# Substitutions in an antibody Fv against a bacterial cyclophilin-like protein

The target was a bacterial cyclophilin-like domain-containing protein, possibly just one domain of it: MDIRVTLDGRAVEADVNDSPAARDLATLLPLTLELRDFDGTERIGYPPRELTTEGAPAPVAARVGDIAYYVPWGNLALFHRDGPSASADLLVLGHIDAAPDRLAGAGRITIEAAS

The starting binder was an antibody Fv of 220 residues: VH: EVQLQESGPSLVKPSQTLSLTCSVTGDSVSSSAWSWIRKFPGNKLEYMGYILTDGSAGYHPSLKSRISITRDTSKNQYYLQLNSVTTEDTATYYCARVLGDYWGQGTSVTVSS VL: DIVLTQSPATLSVTPGDSVSLSCRASQSIEVVLHWYQQKSHESPRLLIKYASQLQSGIPSRFSGSGSGTDFTLSINSVETEDFGMYFCQQSYDPPVTFGGGTKLEIK

Predicted complex (target, then binder):
Amino acid sequence: MDIRVTLDGRAVEADVNDSPAARDLATLLPLTLELRDFDGTERIGYPPRELTTEGAPAPVAARVGDIAYYVPWGNLALFHRDGPSASADLLVLGHIDAAPDRLAGAGRITIEAAS
Amino acid sequence: EVQLQESGPSLVKPSQTLSLTCSVTGDSVSSSAWSWIRKFPGNKLEYMGYILTDGSAGYHPSLKSRISITRDTSKNQYYLQLNSVTTEDTATYYCARVLGDYWGQGTSVTVSS
Amino acid sequence: DIVLTQSPATLSVTPGDSVSLSCRASQSIEVVLHWYQQKSHESPRLLIKYASQLQSGIPSRFSGSGSGTDFTLSINSVETEDFGMYFCQQSYDPPVTFGGGTKLEIK
Repeated sequence: MDIRVTLDGRAVEADVNDSPAARDLATLLPLTLELRDFDGTERIGYPPRELTTEGAPAPVAARVGDIAYYVPWGNLALFHRDGPSASADLLVLGHIDAAPDRLAGAGRITIEAAS
Repeated sequence: EVQLQESGPSLVKPSQTLSLTCSVTGDSVSSSAWSWIRKFPGNKLEYMGYILTDGSAGYHPSLKSRISITRDTSKNQYYLQLNSVTTEDTATYYCARVLGDYWGQGTSVTVSS
Repeated sequence: DIVLTQSPATLSVTPGDSVSLSCRASQSIEVVLHWYQQKSHESPRLLIKYASQLQSGIPSRFSGSGSGTDFTLSINSVETEDFGMYFCQQSYDPPVTFGGGTKLEIK
């Protein structure tokens, strides 16, 4: 699935996978989220509702550039450093192709469906 | 349907360890994150901590030196252990799913000599 | 720690009145505020998540609004089963904290 992402008003290449949670995120588009740093590894923002955990694929470790959903607290996470080991708490939804420094400094993300 | 039930002593002496069990049905204890919350006399709620699906736990900073939350996936249970209790630990203790949607009925614990 | 201040502490109303309960955060928590009801001798019951998302099975007379630091739970036409305690909770930043509660009681 193709999406259009901007970080602080500047376009970046990104995609979402075909997992149930990623498709659920797609139903919320367009989204604009304020981002803040978490633990020096990720930027986090809160979508307006929880995403589905039904049918989630096997967990994978988060890598630099991944966009993920953290189930216990309901936030999206953009990783600017490699994240934790694979866990059912963390659903990788897609990837943002941007330099780590751009990700680490991002204050706002806008996500839209590509037309 | 997910159901939670607390069990453990209703009376504990000061300086002892409070140990509570939450029995979970309708969900696997390893498939969700689970928490312990307590309500003090006077209706004040405190979020004590949680255990995540990978077995790691997080704790309220004021309790970190004396709290432990663990689980046993074979019994589908998770546990609260609170060391060195005082009368200030007298409360109703709830187990709950972190998402907030399912709670146990609560168990009243009095700390008294 | 993020402090949530609920006001008023007690709200006395007649069934049929419409009411608003306030929760104020000590710093911005965006919309990451949740509302619970607790009646005597019962467990807390989740009413609203993310400031405004009404939970399944909760009557539509309940609604929530707000963002940042100021949040409101509204009950349109209070019914007799609505009396009890109401708590707000934030999960924006650890530790997770609750407000001090508002008691809704019959006048």

HC and LC denote the binder's heavy and light chains, each numbered sequentially rather than by an antibody convention. All structures here were modeled, so every effect on binding should be read as a prediction, not a measurement.

## The site

The site consisted mostly of target loops, with strands contributing residues such as R36. In the starting model, target W73 lay against HC Y47, HC Y50, HC V98, LC S91 and LC V96. Its neighbor, target P72, met HC A33, HC L52 and HC V98.

HC T53 hydrogen-bonded to target S87 and D89 and rested against A88, while HC D54 sat close to the like charge of target D89. LC Y92 and LC D93 engaged target R36, LC V32 and LC Y92 touched target Y46, and LC K49 and LC Y50 met target E50.

Each round made one substitution in the incumbent, the best design up to that point, and was judged against it. The starting Fv was the first incumbent.

## Round 1: LC D93Y

LC D93Y, in CDR-L3, was predicted to be severely damaging. The aspartate had formed a salt bridge with target R36, whereas the tyrosine variant could not be placed on the target with confidence. Tyrosine is bulkier and carries no charge, so losing the arginine's negative partner was a likely cause. The aspartate stayed.

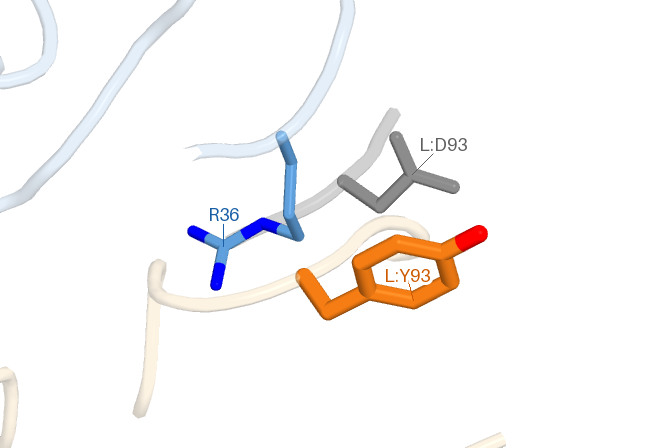
LC D93Y beside target R36, with the old side chain in gray, the new one in orange and the target in blue. Here and below, any dashes link polar atoms that lie close in one sampled model; the text goes by what most predictions agree on, which may be fewer bonds.

## Round 2: LC Y92H

Changing the adjacent CDR-L3 residue, LC Y92H, gave a design far inferior by the score. The tyrosine had hydrogen-bonded through its backbone to target R36 and Y46, made a further hydrogen bond to R36, and lain against both residues. With histidine, no reliable complex emerged. Its smaller, more polar ring may have been unable to cover the same surface, and the starting Fv remained the incumbent.

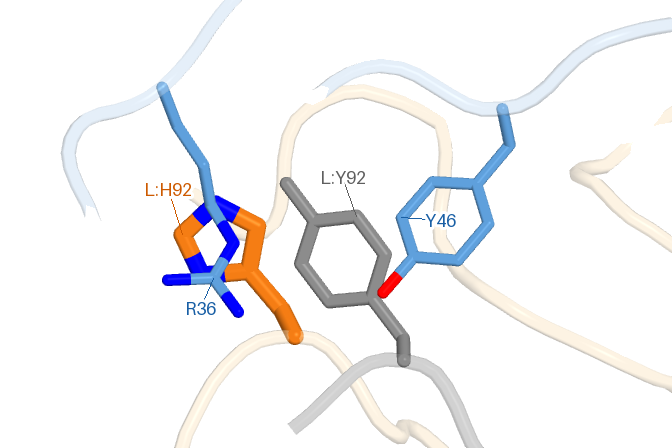
LC Y92H shown with target R36 and Y46.

## Round 3: LC-independent contact in CDR-H2, HC L52A

HC L52A was inferior by the score and was discarded. The leucine had rested against target P72, a natural pairing of an aliphatic side chain with proline's nonpolar ring. Alanine's methyl group probably fell short of that ring, although the variant's placement was too uncertain to show it.

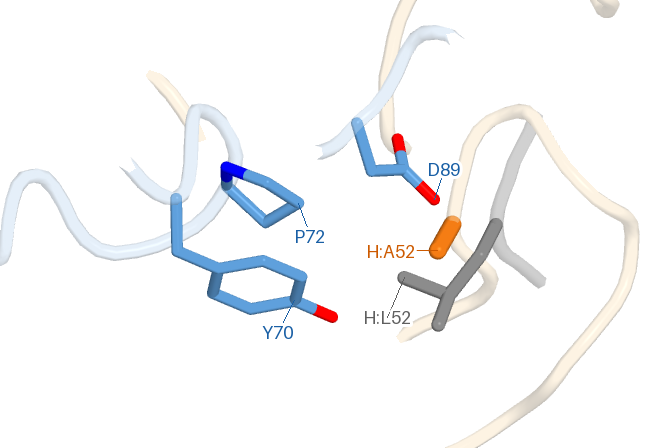
HC L52A near target Y70, P72 and D89.

## Round 4: LC Y92G

A large loss was predicted for LC Y92G, which was also dropped. Glycine removed the ring that had lain against target R36 and Y46, and the model no longer settled on a dependable binding mode. Glycine can still make backbone hydrogen bonds, so the result suggested that the side chain itself mattered, perhaps partly by steadying CDR-L3.

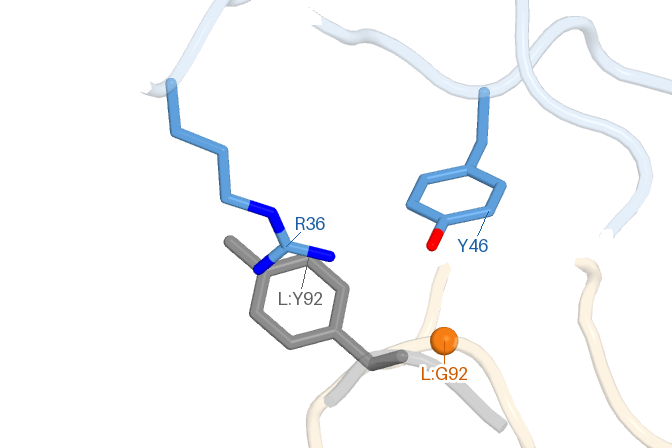
LC Y92G with target R36 and Y46.

## Round 5: LC K49R

LC K49R, at a framework position bordering CDR-L2, proved far inferior by the score. The lysine had pressed against target E50 and formed a salt bridge with it; the arginine variant had no trustworthy position on the target. Both residues are positive, but arginine ends in a broad, flat group that may not have fitted the available space. Conserving charge was not enough, and lysine was retained.

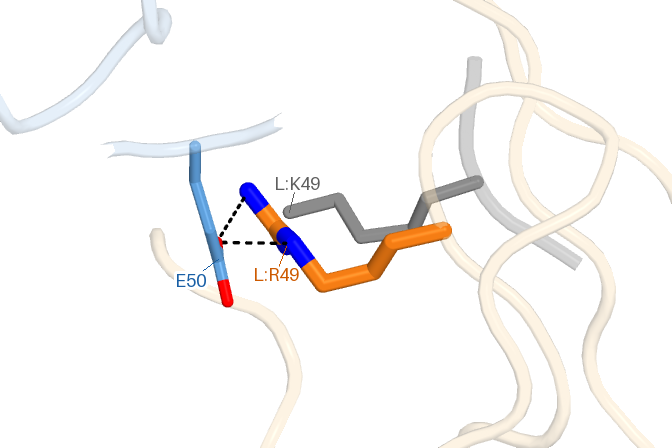
LC K49R next to target E50.

## Round 6: LC Y50F

LC Y50F, in CDR-L2, was predicted to be advantageous and became the incumbent. The tyrosine had contacted only target E50, while the phenylalanine lay against target P48, R49, E50 and G74. Elsewhere, HC L99 gained a contact with target V71. The two rings differ only by a hydroxyl, and removing it may have let this one settle between the target loops without a polar group to accommodate.

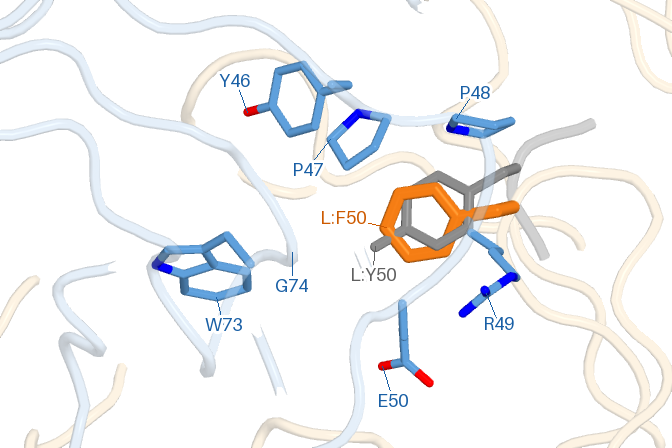
LC Y50F among target residues including P48, R49, E50 and G74.

## Round 7: LC E30I

The CDR-L1 substitution LC E30I was predicted to be damaging and was not kept. The glutamate had only grazed target E34 and Y46. Isoleucine made no lasting contact, and LC F50 lost its hold on target R49. Such faint contacts explained little, though a nonpolar side chain left facing solvent may have been a poor exchange for a charged one.

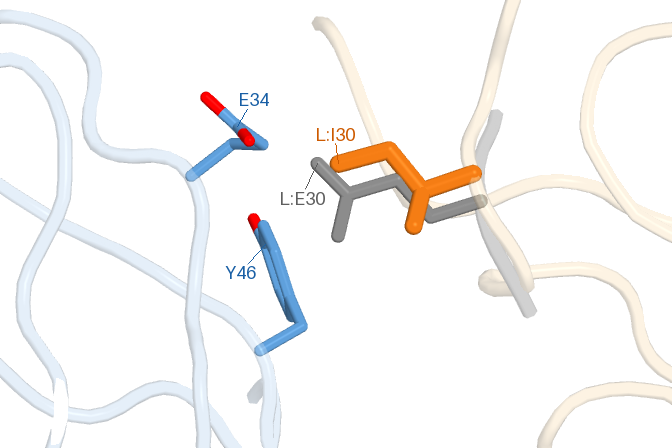
LC E30I near target E34 and Y46.

## Round 8: LC V32G

With LC V32G, also in CDR-L1, the design was far inferior by the score. The valine had rested against the ring of target Y46, and the glycine variant yielded no credible complex. Deleting the side chain presumably removed nonpolar support for that ring and may have loosened the loop. Valine stayed in place.

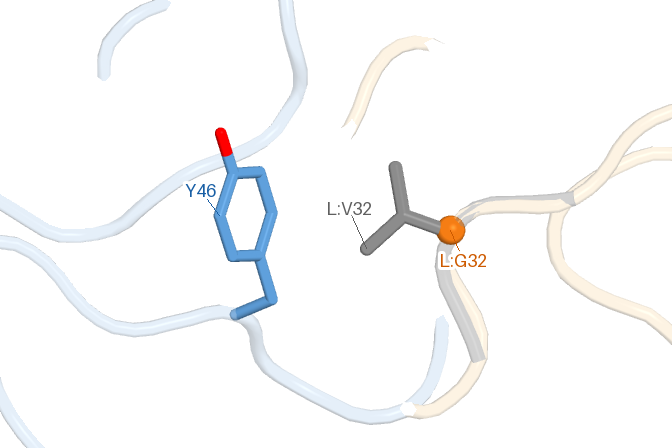
LC V32G at target Y46, with the variant laid onto the earlier design's pose.

## Round 9: HC L99K

HC L99K, in CDR-H3, was superior by the score and joined LC Y50F in the incumbent. The leucine had lain against target V71, whereas the lysine only brushed target E50, T53 and V71. Closer packing therefore did not account for the gain. A positive charge near target E50 may have offered some electrostatic attraction, but no salt bridge appeared in the model.

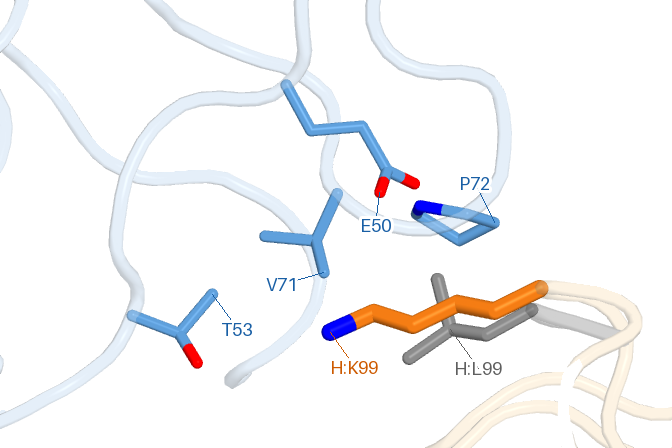
HC L99K with target E50, T53, V71 and P72.

## Round 10: LC Y92M

LC Y92M was inferior by the score, so the tyrosine was kept. Methionine preserved the packing and backbone hydrogen bond with target Y46 but lost all of the tyrosine's interactions with target R36. A flexible nonpolar chain could apparently do only part of the job, since it offered the arginine neither an aromatic face nor a hydroxyl.

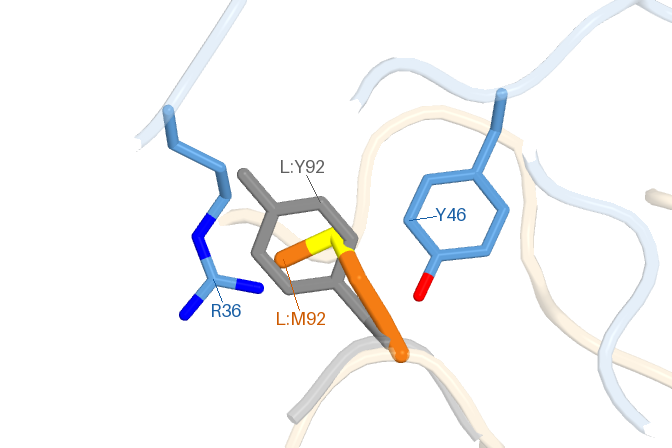
LC Y92M alongside target R36 and Y46.

## Round 11: HC L52A

Tried again in the newer incumbent, HC L52A was once more predicted to be damaging and was rejected. This time the model showed alanine giving up the leucine's contact with target P72 and merely skimming target Y70. The neighboring HC T53 also lost its packing against target A88. A new backbone hydrogen bond from LC S91 to target Y46 did not compensate, supporting the inference that this CDR-H2 position needed nonpolar bulk.

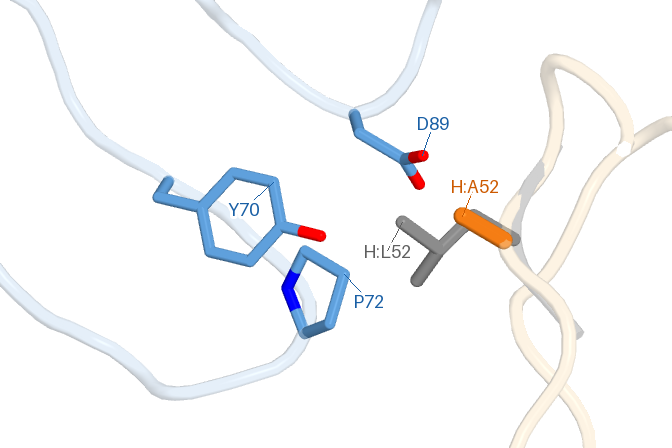
HC L52A with target Y70, P72 and D89.

## Round 12: LC F50Y

The reversion LC F50Y was inferior by the score, and phenylalanine remained. In this incumbent's model, the phenylalanine lay against target Y46. Tyrosine instead met target P48, R49 and E50 and hydrogen-bonded to the backbone of target W73, while HC T53 lost contact with target A88. An added hydrogen bond thus did not guarantee a better design. The ring's partners shifted between models, but the preference for phenylalanine held in both directions.

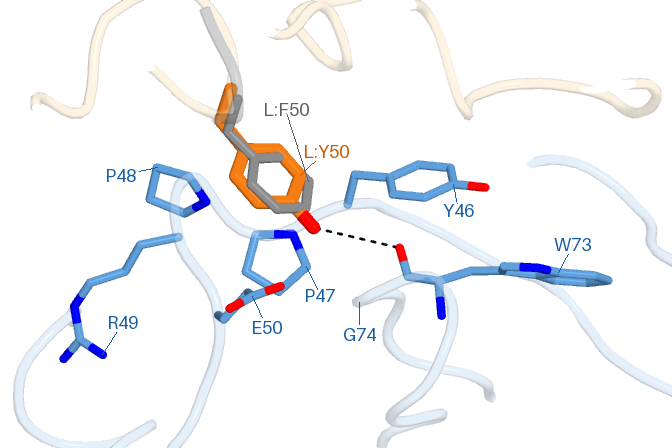
LC F50Y among target residues including Y46, P48, R49, E50 and W73.

## Round 13: LC Y92D

For LC Y92D, the predicted damage was severe and the incumbent stood. The tyrosine's hydrogen bonds and packing with target R36 and Y46 gave way to a complex that could not be modeled reliably. Although aspartate can pair with arginine, LC D93 already filled that role. A short acid probably could not replace the ring's surface, in keeping with the losses for histidine, glycine and methionine.

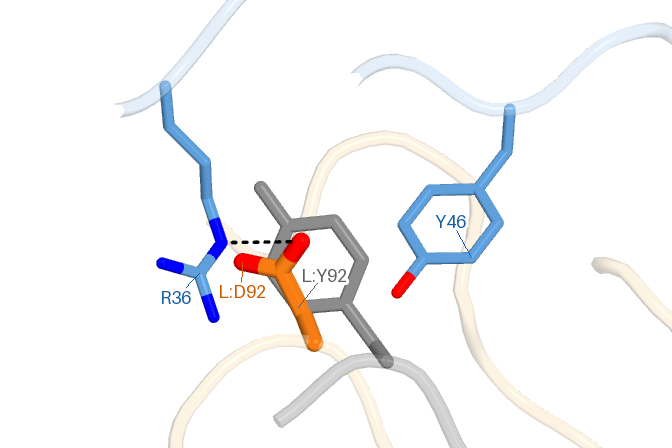
LC Y92D beside target R36 and Y46.

## Round 14: HC K99M

HC K99M came out far inferior by the score and was set aside. The lysine's light touches on target E50, T53 and V71 became equally light touches on target V71 and P72, and HC T53 no longer lay against target A88. These small shifts hardly explained so large a loss. Methionine resembles lysine in shape but is neutral, which pointed toward a role for the charge.

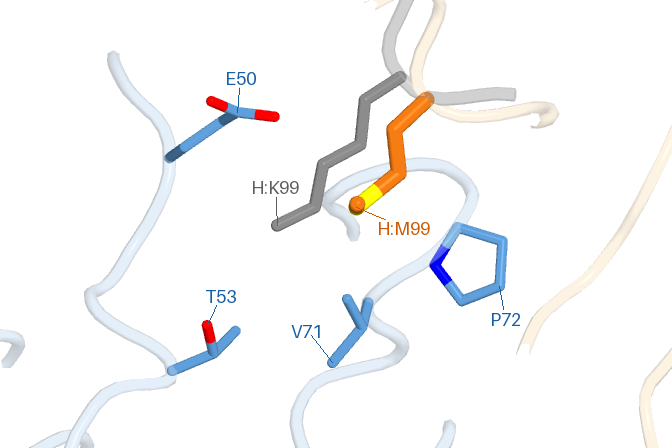
HC K99M near target E50, T53, V71 and P72.

## Round 15: LC S91T

LC S91T, in CDR-L3, was predicted to be advantageous and was carried forward with LC Y50F and HC L99K. Serine and threonine both lay against target W73, so no new partner accounted for the improvement. Threonine keeps the hydroxyl and adds a methyl group, which may have filled space beside the tryptophan or restrained the loop.

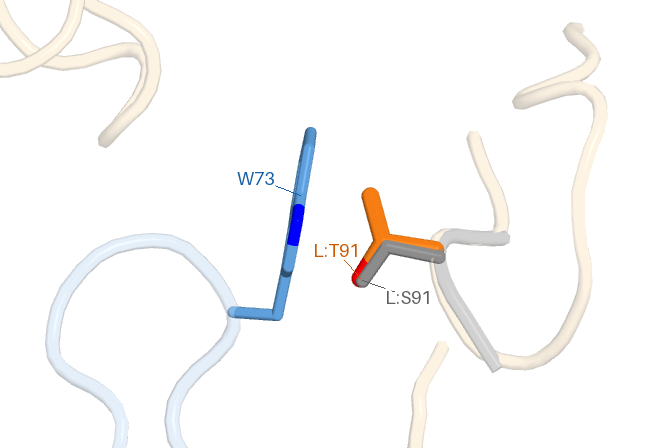
LC S91T against target W73.

## Round 16: HC S32E

The CDR-H1 substitution HC S32E was predicted to be tolerated, with about the same score, and did not displace the incumbent. Neither serine nor glutamate made persistent contact with the target. The added length and charge apparently lay too far from the interface to matter.

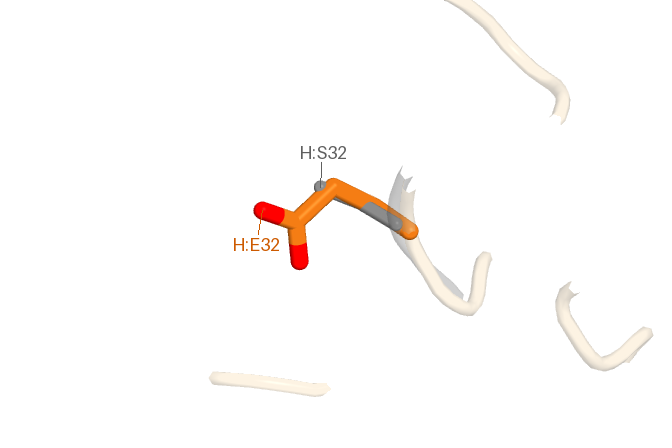
HC S32E, with no target residue close enough to be drawn.

## Round 17: HC K99Y

HC K99Y was predicted to be highly damaging, and lysine was retained. Tyrosine made a firm contact with target E50, where lysine had only grazed target E50, T53 and V71. Leucine, methionine and tyrosine had now all fared worse than lysine, which suggested that positive charge mattered more here than packing.

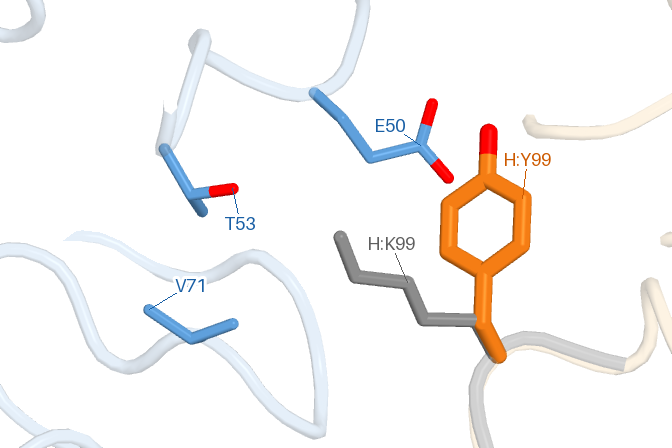
HC K99Y with target E50, T53 and V71.

## Round 18: LC V31S

LC V31S, in CDR-L1, was essentially neutral by the score and was not adopted. Neither residue held a contact with the target, and LC F50 lost its packing against target E50 without evident cost. Unlike LC V32 next door, this side chain seemed to contribute little.

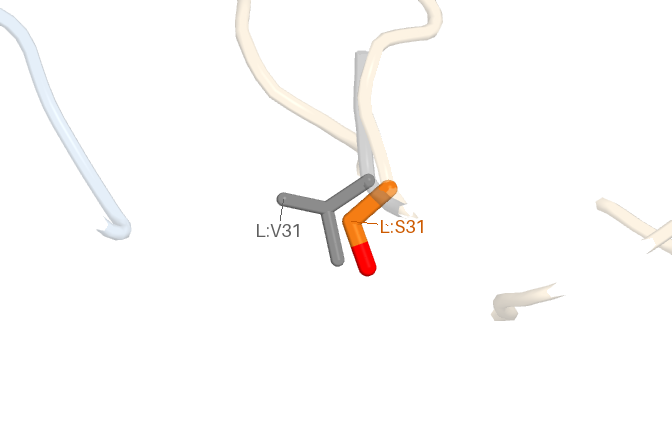
LC V31S, with no target residue near enough to be shown.

## The final design

The best design overall was the incumbent from round 15, carrying LC Y50F, HC L99K and LC S91T: VH: EVQLQESGPSLVKPSQTLSLTCSVTGDSVSSSAWSWIRKFPGNKLEYMGYILTDGSAGYHPSLKSRISITRDTSKNQYYLQLNSVTTEDTATYYCARVKGDYWGQGTSVTVSS VL: DIVLTQSPATLSVTPGDSVSLSCRASQSIEVVLHWYQQKSHESPRLLIKFASQLQSGIPSRFSGSGSGTDFTLSINSVETEDFGMYFCQQTYDPPVTFGGGTKLEIK

It was far superior to the starting Fv by the score, and its interface was predicted with confidence. The original salt bridges remained, LC F50 lay against target E50, and the unchanged LC Q53 now contacted target R49.

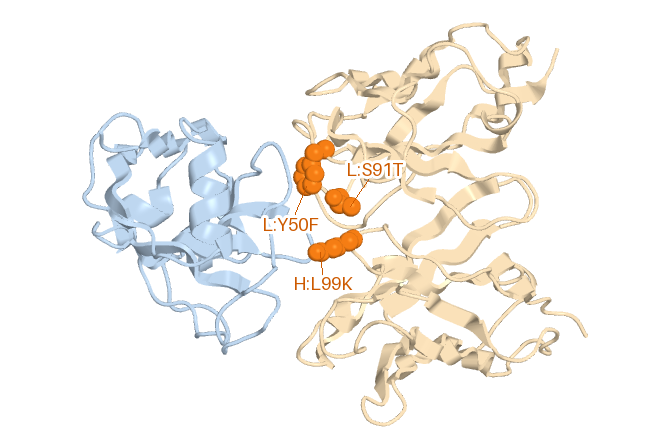
The final complex, with the target in pale blue, the binder in pale orange and the side chains from LC Y50F, HC L99K and LC S91T as orange spheres.

## What this target wants from a binder

Around target R36 and Y46, the predictions favored tyrosine at LC 92, aspartate at LC 93 and the nonpolar support of valine at LC 32. Near target E50, they favored lysine at LC 49 for the salt bridge, phenylalanine rather than tyrosine at LC 50, and lysine at HC 99 despite its sparse contacts.

At target P72 and W73, the models preferred leucine over alanine at HC 52 and threonine over serine at LC 91. HC A33, HC Y47, HC Y50, HC V98 and LC V96 completed that largely nonpolar surface, and HC T53 hydrogen-bonded to target S87 and D89, but none of these was varied.

The predictions argued against shrinking side chains that packed on target P72 or Y46, replacing LC Y92, or trading the charges at LC 30, LC 93 and HC 99 for nonpolar or aromatic groups. Even arginine for lysine at LC 49 was strongly disfavored. The substitutions away from the target, at HC 32 and LC 31, were predicted to be tolerated but offered no gain.